The target is bacterial 7,8-dihydroneopterin aldolase.

Target sequence: MSVKGDRITLSNMVFYGYHGVFEGEKELGQRFEVDVELHMSLLVPGQTDDLEQSVNYVDVYTIVQDIVQERTYNLIEAVAENIAGEILSAYSVDYVVVRVRKPSVPMGGVIDHVEVEITRHSRG

Starting nanobody, numbered sequentially along the chain: QVQLQESGGGLVQAGGSLRLSCAASGRDDSTRAMGWFRQAPGKEREFVAAIYWIASYTNYADSVKGRFTISRDNAKNTVYLQMNSLKPEDTAVYYCAAGKFLSLRGKADYWGQGTQVTVSS

Computed backbone of the complex, before any changes:
Amino acid sequence: MSVKGDRITLSNMVFYGYHGVFEGEKELGQRFEVDVELHMSLLVPGQTDDLEQSVNYVDVYTIVQDIVQERTYNLIEAVAENIAGEILSAYSVDYVVVRVRKPSVPMGGVIDHVEVEITRHSRG
Amino acid sequence: QVQLQESGGGLVQAGGSLRLSCAASGRDDSTRAMGWFRQAPGKEREFVAAIYWIASYTNYADSVKGRFTISRDNAKNTVYLQMNSLKPEDTAVYYCAAGKFLSLRGKADYWGQGTQVTVSS
């Protein structure tokens, strides 16, 4: 029986990264904020108190940190896509939700941030 | 201090294979990644592959995806790079690297001395 809504959420992970299409963004960098939701049943790990039945979220944090902090992409859509892909490759989750926030965009106006949110399901 | 010892370089014909090894000594908990960079004559050093001590997390440069495989032996503190389907453009000095992270921008905390890989046509 699937337990609807079970998930592990890593909220507002903040890293300095060098993503963007403009050269200034690639050279100077900026702050990025990331959320990750791991949608999976938590029944078995909850019953057994066994980390092997769950996901070590310190490992997930490290994956996200590497992608955001140490890699360079043009679009935050690509940042989110790579985070989701690596998580799905490393762990048995039903699906992952990834949100990436970029606090400043050269739009000629004032905005708090731009956020990309994606959902990706395991292939099997 | 972390010290890195590469081995396995050499001359190989196009389409062939080589396996590089990098043994680390003095590694501590702050060293979370090991991997490989390469530098061809007249070009900047470029990222090849990295492996982290967490869950089979690996990262590859686009130019080597599907042809190169990075792996590790935790008991020996050794990282391997299996290079298949080698091309003349893979000719370079290959450097082992280690650190908290290995950056596509060429950042690492520790570097090996390099091993030459030459791929003839």

All structures and binding effects described here are computed predictions, not experimental measurements.

## Design 1: L102→V

What happens when L102→V shortens a side chain in the binder's CDR3?

Result: The mutation is predicted to strengthen binding. L102 only grazes target D66 and E70, and valine makes no lasting contact. Nearby, binder S103 and R105 come to rest against E70, while F101 loses its contact with that residue. Any benefit is therefore probably indirect, through how the loop settles. This design becomes the reference, the best so far and the base for further mutations.

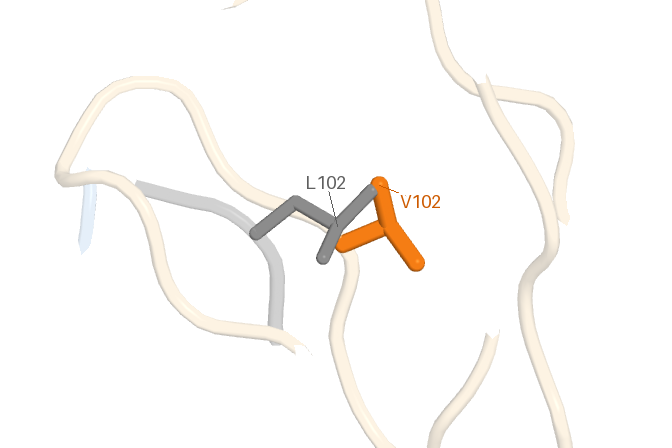
L102→V, with the old side chain in gray and the new one in orange; target residues, blue in close-ups, are too distant to appear here. Only one of the repeated predictions is pictured each time, with dashes for its possible hydrogen bonds; some don't hold up in repeat predictions, and the text doesn't count them.

## Design 2: Y52→F + Y57→H

How does the binder respond to different rings in CDR2, with Y52→F + Y57→H?

Result: This is a far poorer predicted binder. In the reference, both tyrosines hydrogen-bond to target D66, and Y57 also bonds to R71 and lies against I63 and E86. Phenylalanine lacks the hydroxyl and histidine has a shorter reach, so the hold on D66 plausibly suffers. The variant cannot be placed reliably on the target, leaving its contacts unknown.

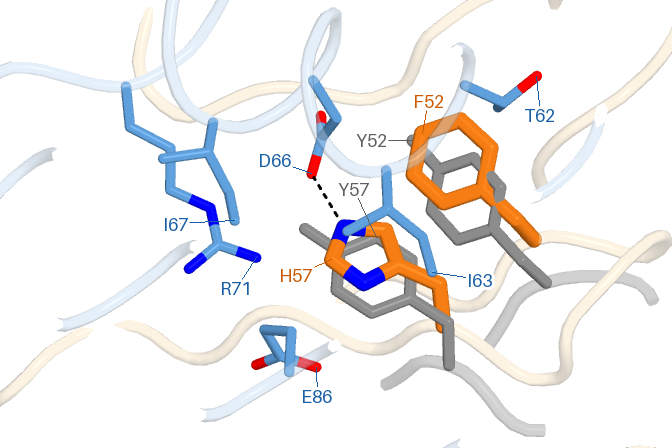
Y52→F + Y57→H, with target T62, I63, D66, I67, R71 and E86.

## Design 3: N59→V + L104→D

What does N59→V + L104→D do, making a CDR2 position nonpolar and a CDR3 position acidic?

Result: The pair is expected to enhance affinity, and both mutations enter the reference. Binder V59 trades asparagine's hydrogen bonds with target D66 and R71 for packing against R71. D104 keeps leucine's contact with R71, and adds a backbone-to-backbone hydrogen bond with target E70 and hydrogen bonds to the backbone and side chain of T72.

Binder V102 and S103 also gain hydrogen bonds in this region, although some contacts go, including Y57's bond to R71. Aspartate seems well suited to the polar, arginine-bearing loop that follows the target helix, but its effect cannot be separated from the valine's.

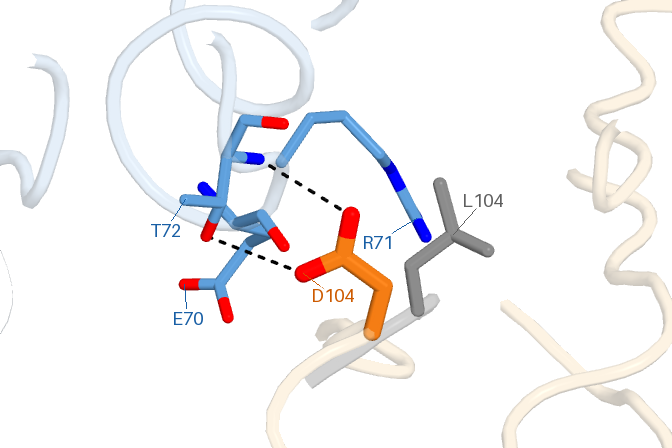
L104→D beside target E70, R71 and T72.

## Design 4: Y52→M

What if Y52→M replaces a CDR2 ring with a flexible chain?

Result: Binding is predicted to weaken. Methionine still leans on target D66 but cannot reproduce tyrosine's hydrogen bond to it, and binder Y57 loses contact with target I63. Touching the aspartate is apparently less useful than offering it a hydroxyl on a rigid ring.

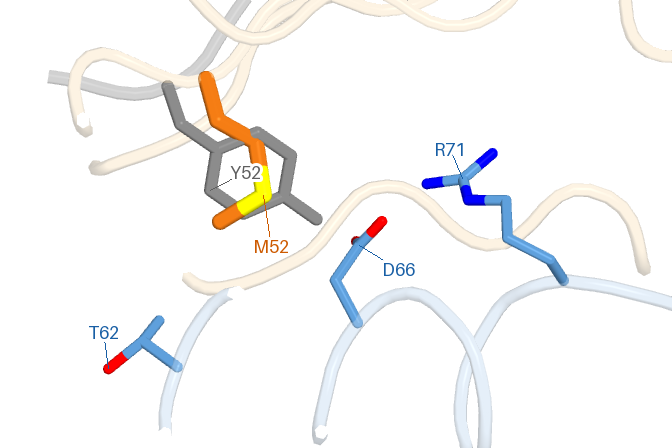
Y52→M with target T62, D66 and R71.

## Design 5: F101→V

How does a smaller hydrophobic residue fare in CDR3, with F101→V?

Result: The mutation is expected to reduce affinity sharply. F101 spreads across target Q65, D66 and E70, whereas valine reaches only E70. Binder D104 also loses its hydrogen bond to the backbone of target T72. Even polar side chains have carbon segments that a ring can rest on, and valine is probably too small to cover this stretch of helix.

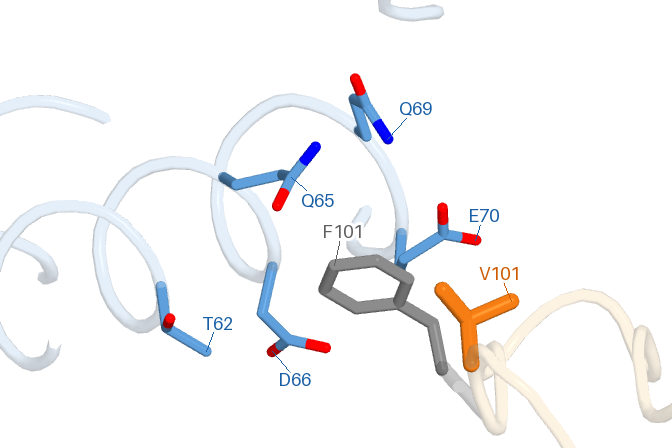
F101→V facing target T62, Q65, D66, Q69 and E70.

## Design 6: T58→Q + F101→D

What follows from T58→Q + F101→D, which lengthens a polar residue in CDR2 and adds an acid to CDR3?

Result: The design is a much poorer predicted binder, with no dependable bound arrangement. In the reference, binder T58 only brushes target E86, which makes position 101 the likelier cause, though this is not isolated. Aspartate there would remove the ring and bring negative charge toward target D66 and E70.

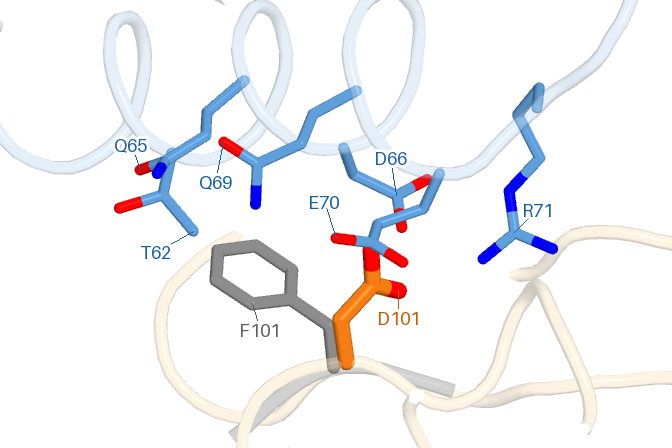
F101→D laid onto the reference pose, with target T62, Q65, D66, Q69, E70 and R71.

## Design 7: R32→T + A50→L

Does R32→T + A50→L, removing a CDR1 charge and adding bulk in CDR2, change the prediction?

Result: Together these mutations are predicted to weaken binding. Binder R32's faint contact with target T62 disappears with threonine. L50 merely skims target R71, as alanine does, along with D66. Elsewhere, binder R105 gains a hydrogen bond to target T72 while S103 loses one to the E70 backbone. These small exchanges do not clearly explain the decline.

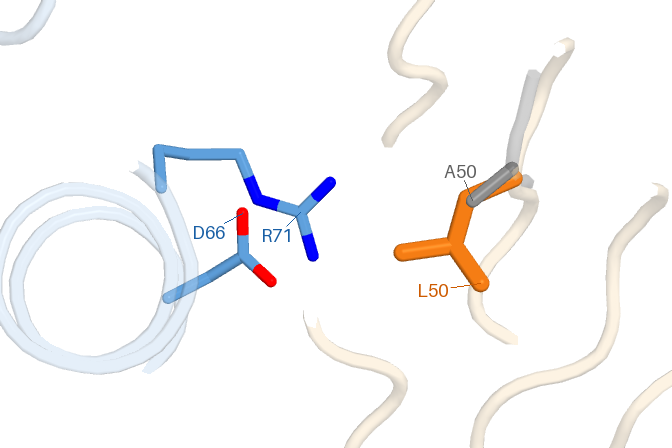
A50→L near target D66 and R71.

## Design 8: Y52→S

What happens when Y52→S keeps a hydroxyl in CDR2 but drops the ring?

Result: Serine makes a poorer predicted binder. Tyrosine's packing and hydrogen bond with target D66 both vanish, presumably because serine's hydroxyl cannot reach that far. Binder F101 picks up target T62, but Y57 again parts from I63, and S103 loses its bond to the E70 backbone. Taken with the methionine variant, this suggests that position 52 needs both reach and a hydrogen-bond donor.

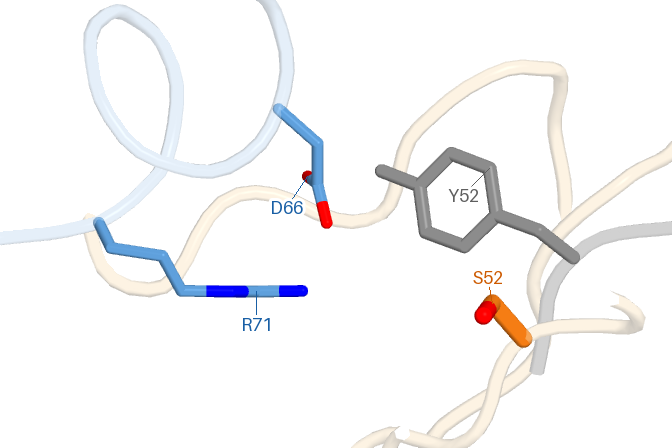
Y52→S with target D66 and R71.

## Design 9: V102→R + D104→W

How does CDR3 respond to the larger side chains of V102→R + D104→W?

Result: Affinity is expected to fall steeply, and the binder's position on the target becomes uncertain. In the reference, V102 bonds to target R71 through its backbone, which arginine could in principle also do, though it would bring another positive charge near R71. Tryptophan replaces the small carboxylate that bonds to target T72 with a bulky ring. Either mutation could be responsible.

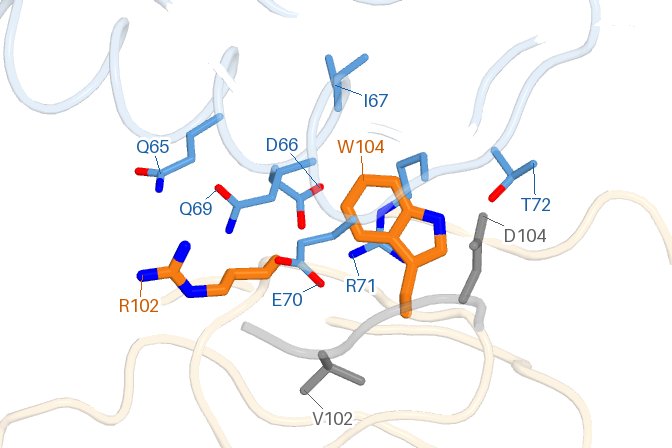
V102→R + D104→W laid onto the reference pose, with target residues including D66, E70, R71 and T72.

## Design 10: Y52→S + D104→P

What comes of pairing a CDR2 serine with a CDR3 proline in Y52→S + D104→P?

Result: The combination is predicted to weaken binding greatly, and no trustworthy complex emerges. Serine alone already gives up the bond to target D66. Proline has neither a backbone NH nor a polar side chain, so it may also disrupt the hydrogen bonds that binder D104 makes with target E70 and T72.

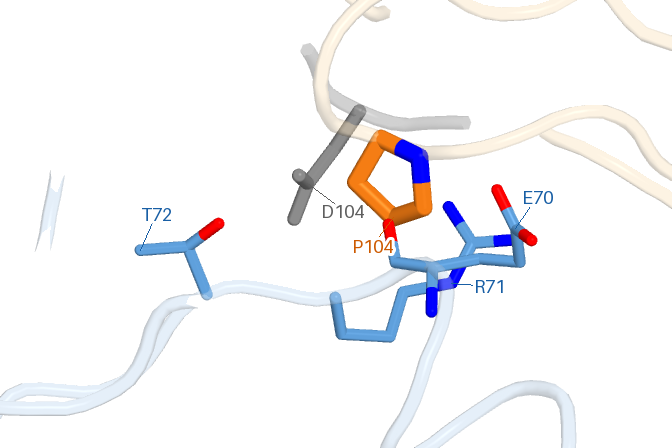
D104→P laid onto the reference pose, beside target E70, R71 and T72.

## Design 11: A55→L + F101→R

What if A55→L + F101→R enlarges a CDR2 residue and puts a positive charge in CDR3?

Result: This is a far poorer predicted binder, whose docking remains unresolved. Arginine might seem a natural partner for target D66 and E70, but it would sacrifice the aromatic face that F101 lays over them. Leucine may also crowd the spot where binder A55 lightly meets target I63, A90 and Y91. Neither explanation is tested alone here.

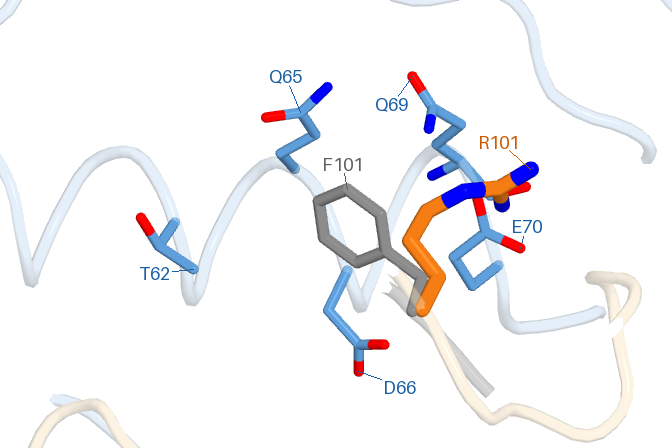
F101→R laid onto the reference pose, with target T62, Q65, D66, Q69 and E70.

## Design 12: R32→K + V102→L

What does R32→K + V102→L do, exchanging basic residues in CDR1 and returning leucine to CDR3?

Result: The design is a better predicted binder and becomes the reference. The mutated positions behave much as before: K32 only grazes target T62, and L102 keeps the backbone hydrogen bond to target R71. Elsewhere, binder D104 gains a salt bridge with R71 and F101 extends onto T62, while S103 gives up its packing against E70 and its bond to that residue's backbone.

The new contacts may account for the gain, but neither mutation can take sole credit. Since valine was favored at 102 in the starting nanobody, either lysine supplies the benefit or the preference at 102 depends on its neighbors.

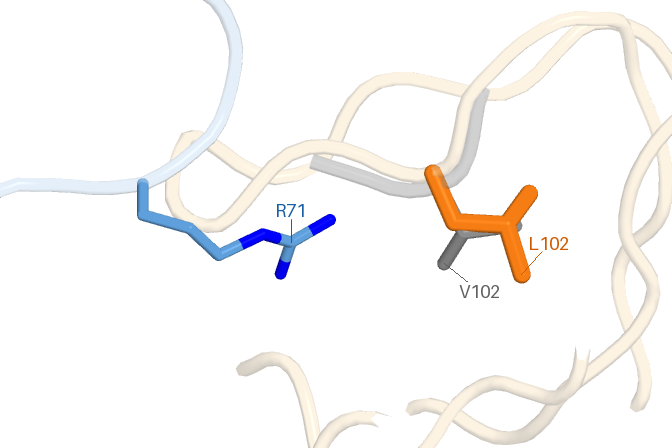
V102→L next to target R71.

## Design 13: S103→P + D104→N

How does S103→P + D104→N fare, stiffening CDR3 and neutralizing its neighboring acid?

Result: The pair is expected to reduce affinity substantially, and the model finds no convincing placement. Proline lacks the hydrogen-bonding groups with which binder S103 can engage target E70, and it may reshape the loop. Asparagine resembles aspartate in size but cannot form the salt bridge with target R71. Both losses could matter.

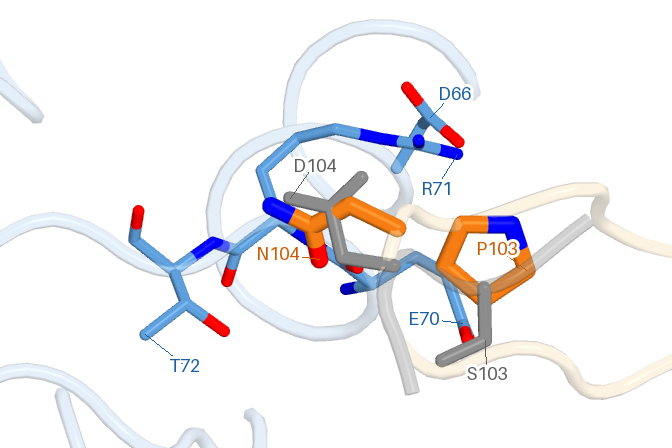
S103→P + D104→N laid onto the reference pose, with target D66, E70, R71 and T72.

## Design 14: V59→N + D104→R

What happens when V59→N + D104→R restores a CDR2 asparagine and reverses a CDR3 charge?

Result: Predicted binding is much weaker. R104 keeps the backbone bond with target E70 and still touches R71, but like charges now meet where the salt bridge was, and the bond to T72 is gone. Binder L102 loses its bond to R71, though Y57 gains one. N59 only brushes D66 and R71, whereas valine sits against R71. Repulsion is a plausible cause, but position 59 may contribute.

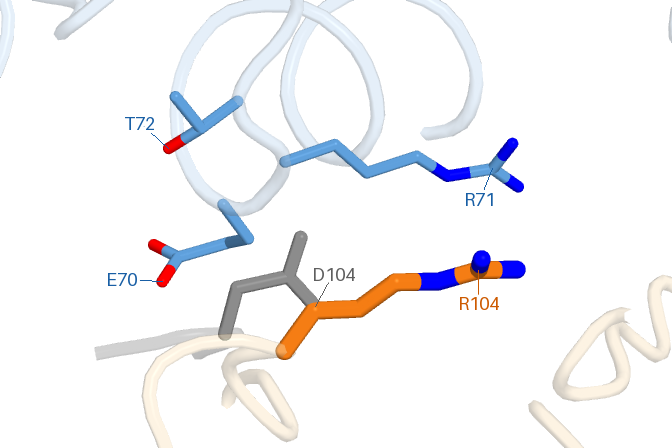
D104→R beside target E70, R71 and T72.

## Design 15: D104→R + R105→Y

And what if D104→R + R105→Y moves CDR3's arginine back one place and follows it with tyrosine?

Result: These mutations are predicted to weaken binding markedly, and the binder docks differently. R104 forms a salt bridge with target E70 in place of aspartate's links to R71 and T72. Where R105 meets target Y18 and the K26 backbone, Y105 lies over Q65, D66 and E70 and hydrogen-bonds to Q69 and E70. The new contacts look chemically reasonable but apparently do not make up for the arrangement they replace.

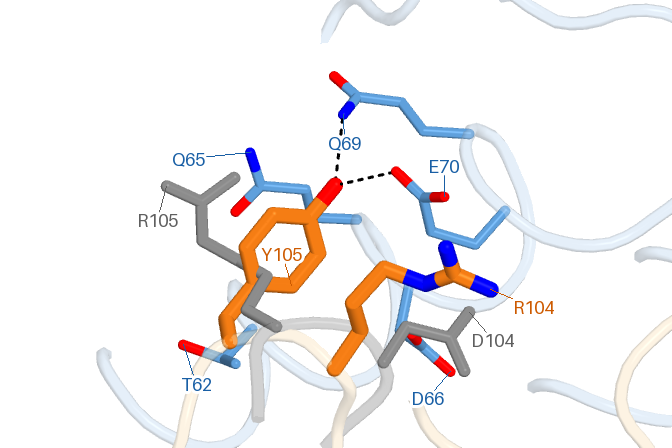
D104→R + R105→Y, with the old binder laid onto the new pose near target T62, Q65, D66, Q69 and E70.

## Design 16: A55→I

What does a larger, branched side chain do in CDR2, with A55→I?

Result: Isoleucine gives a much poorer predicted binder. A55 sits lightly by target A90 and Y91, whereas I55 rests against target V58 and T62 in a shifted pose. Binder I54 loses target D59, and F101 loses T62. The added bulk seems to displace the binder from its former seat.

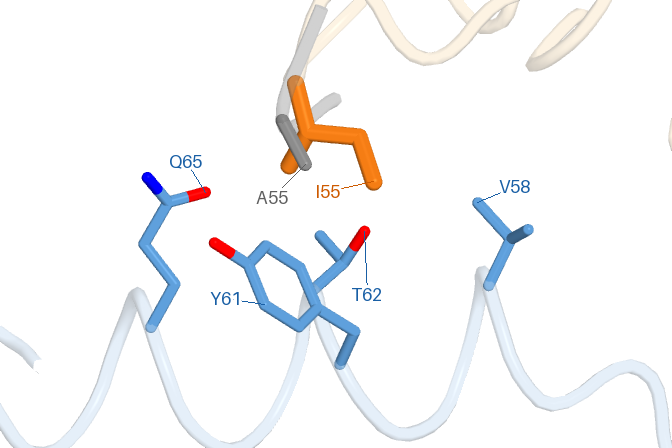
A55→I, with the old binder laid onto the new pose near target V58, Y61, T62 and Q65.

## What the target favors

Design 12 is the best overall, a far better predicted binder than the starting nanobody, with a confidently modelled interface. It carries R32→K + N59→V + L104→D, with position 102 back at leucine.

Final sequence: QVQLQESGGGLVQAGGSLRLSCAASGRDDSTKAMGWFRQAPGKEREFVAAIYWIASYTVYADSVKGRFTISRDNAKNTVYLQMNSLKPEDTAVYYCAAGKFLSDRGKADYWGQGTQVTVSS

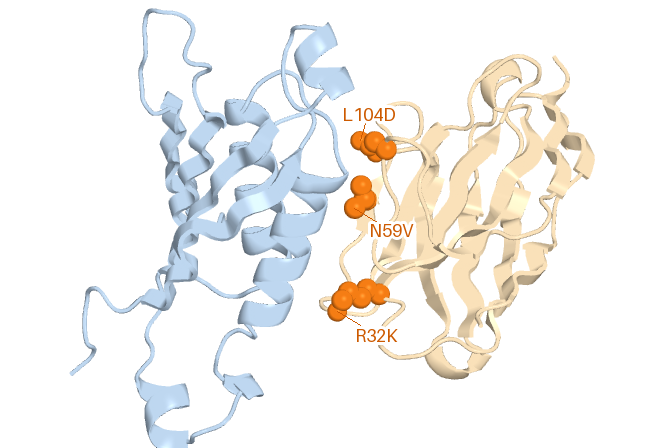
The final complex, with the target in pale blue, the binder in pale orange and the side chains that differ from the start as orange spheres.

Along the target helix around D66, the predictions favor aromatic residues. Binder Y52 and Y57 deliver hydrogen bonds to D66, and F101 covers T62, Q65, D66 and E70. Single mutations support keeping Y52 and F101, while the case for Y57 rests on its contacts and a paired change. Binder I54 adds nonpolar packing against target D59 and T62.

At the adjoining target loop, they favor a small acid at binder position 104, pairing with R71 and hydrogen-bonding to E70 and T72, although 104 is never mutated alone. Binder V59 and the backbone of L102 also hold R71, polar S103 bonds to E70, and the long R105 reaches Y18 and K26.

The predictions argue against extra bulk at binder position 55, small or charged replacements for F101, and losing either the reach or the hydroxyl of Y52. Every design that replaces D104 is also a far poorer predicted binder, so its negative charge beside target R71 looks worth keeping.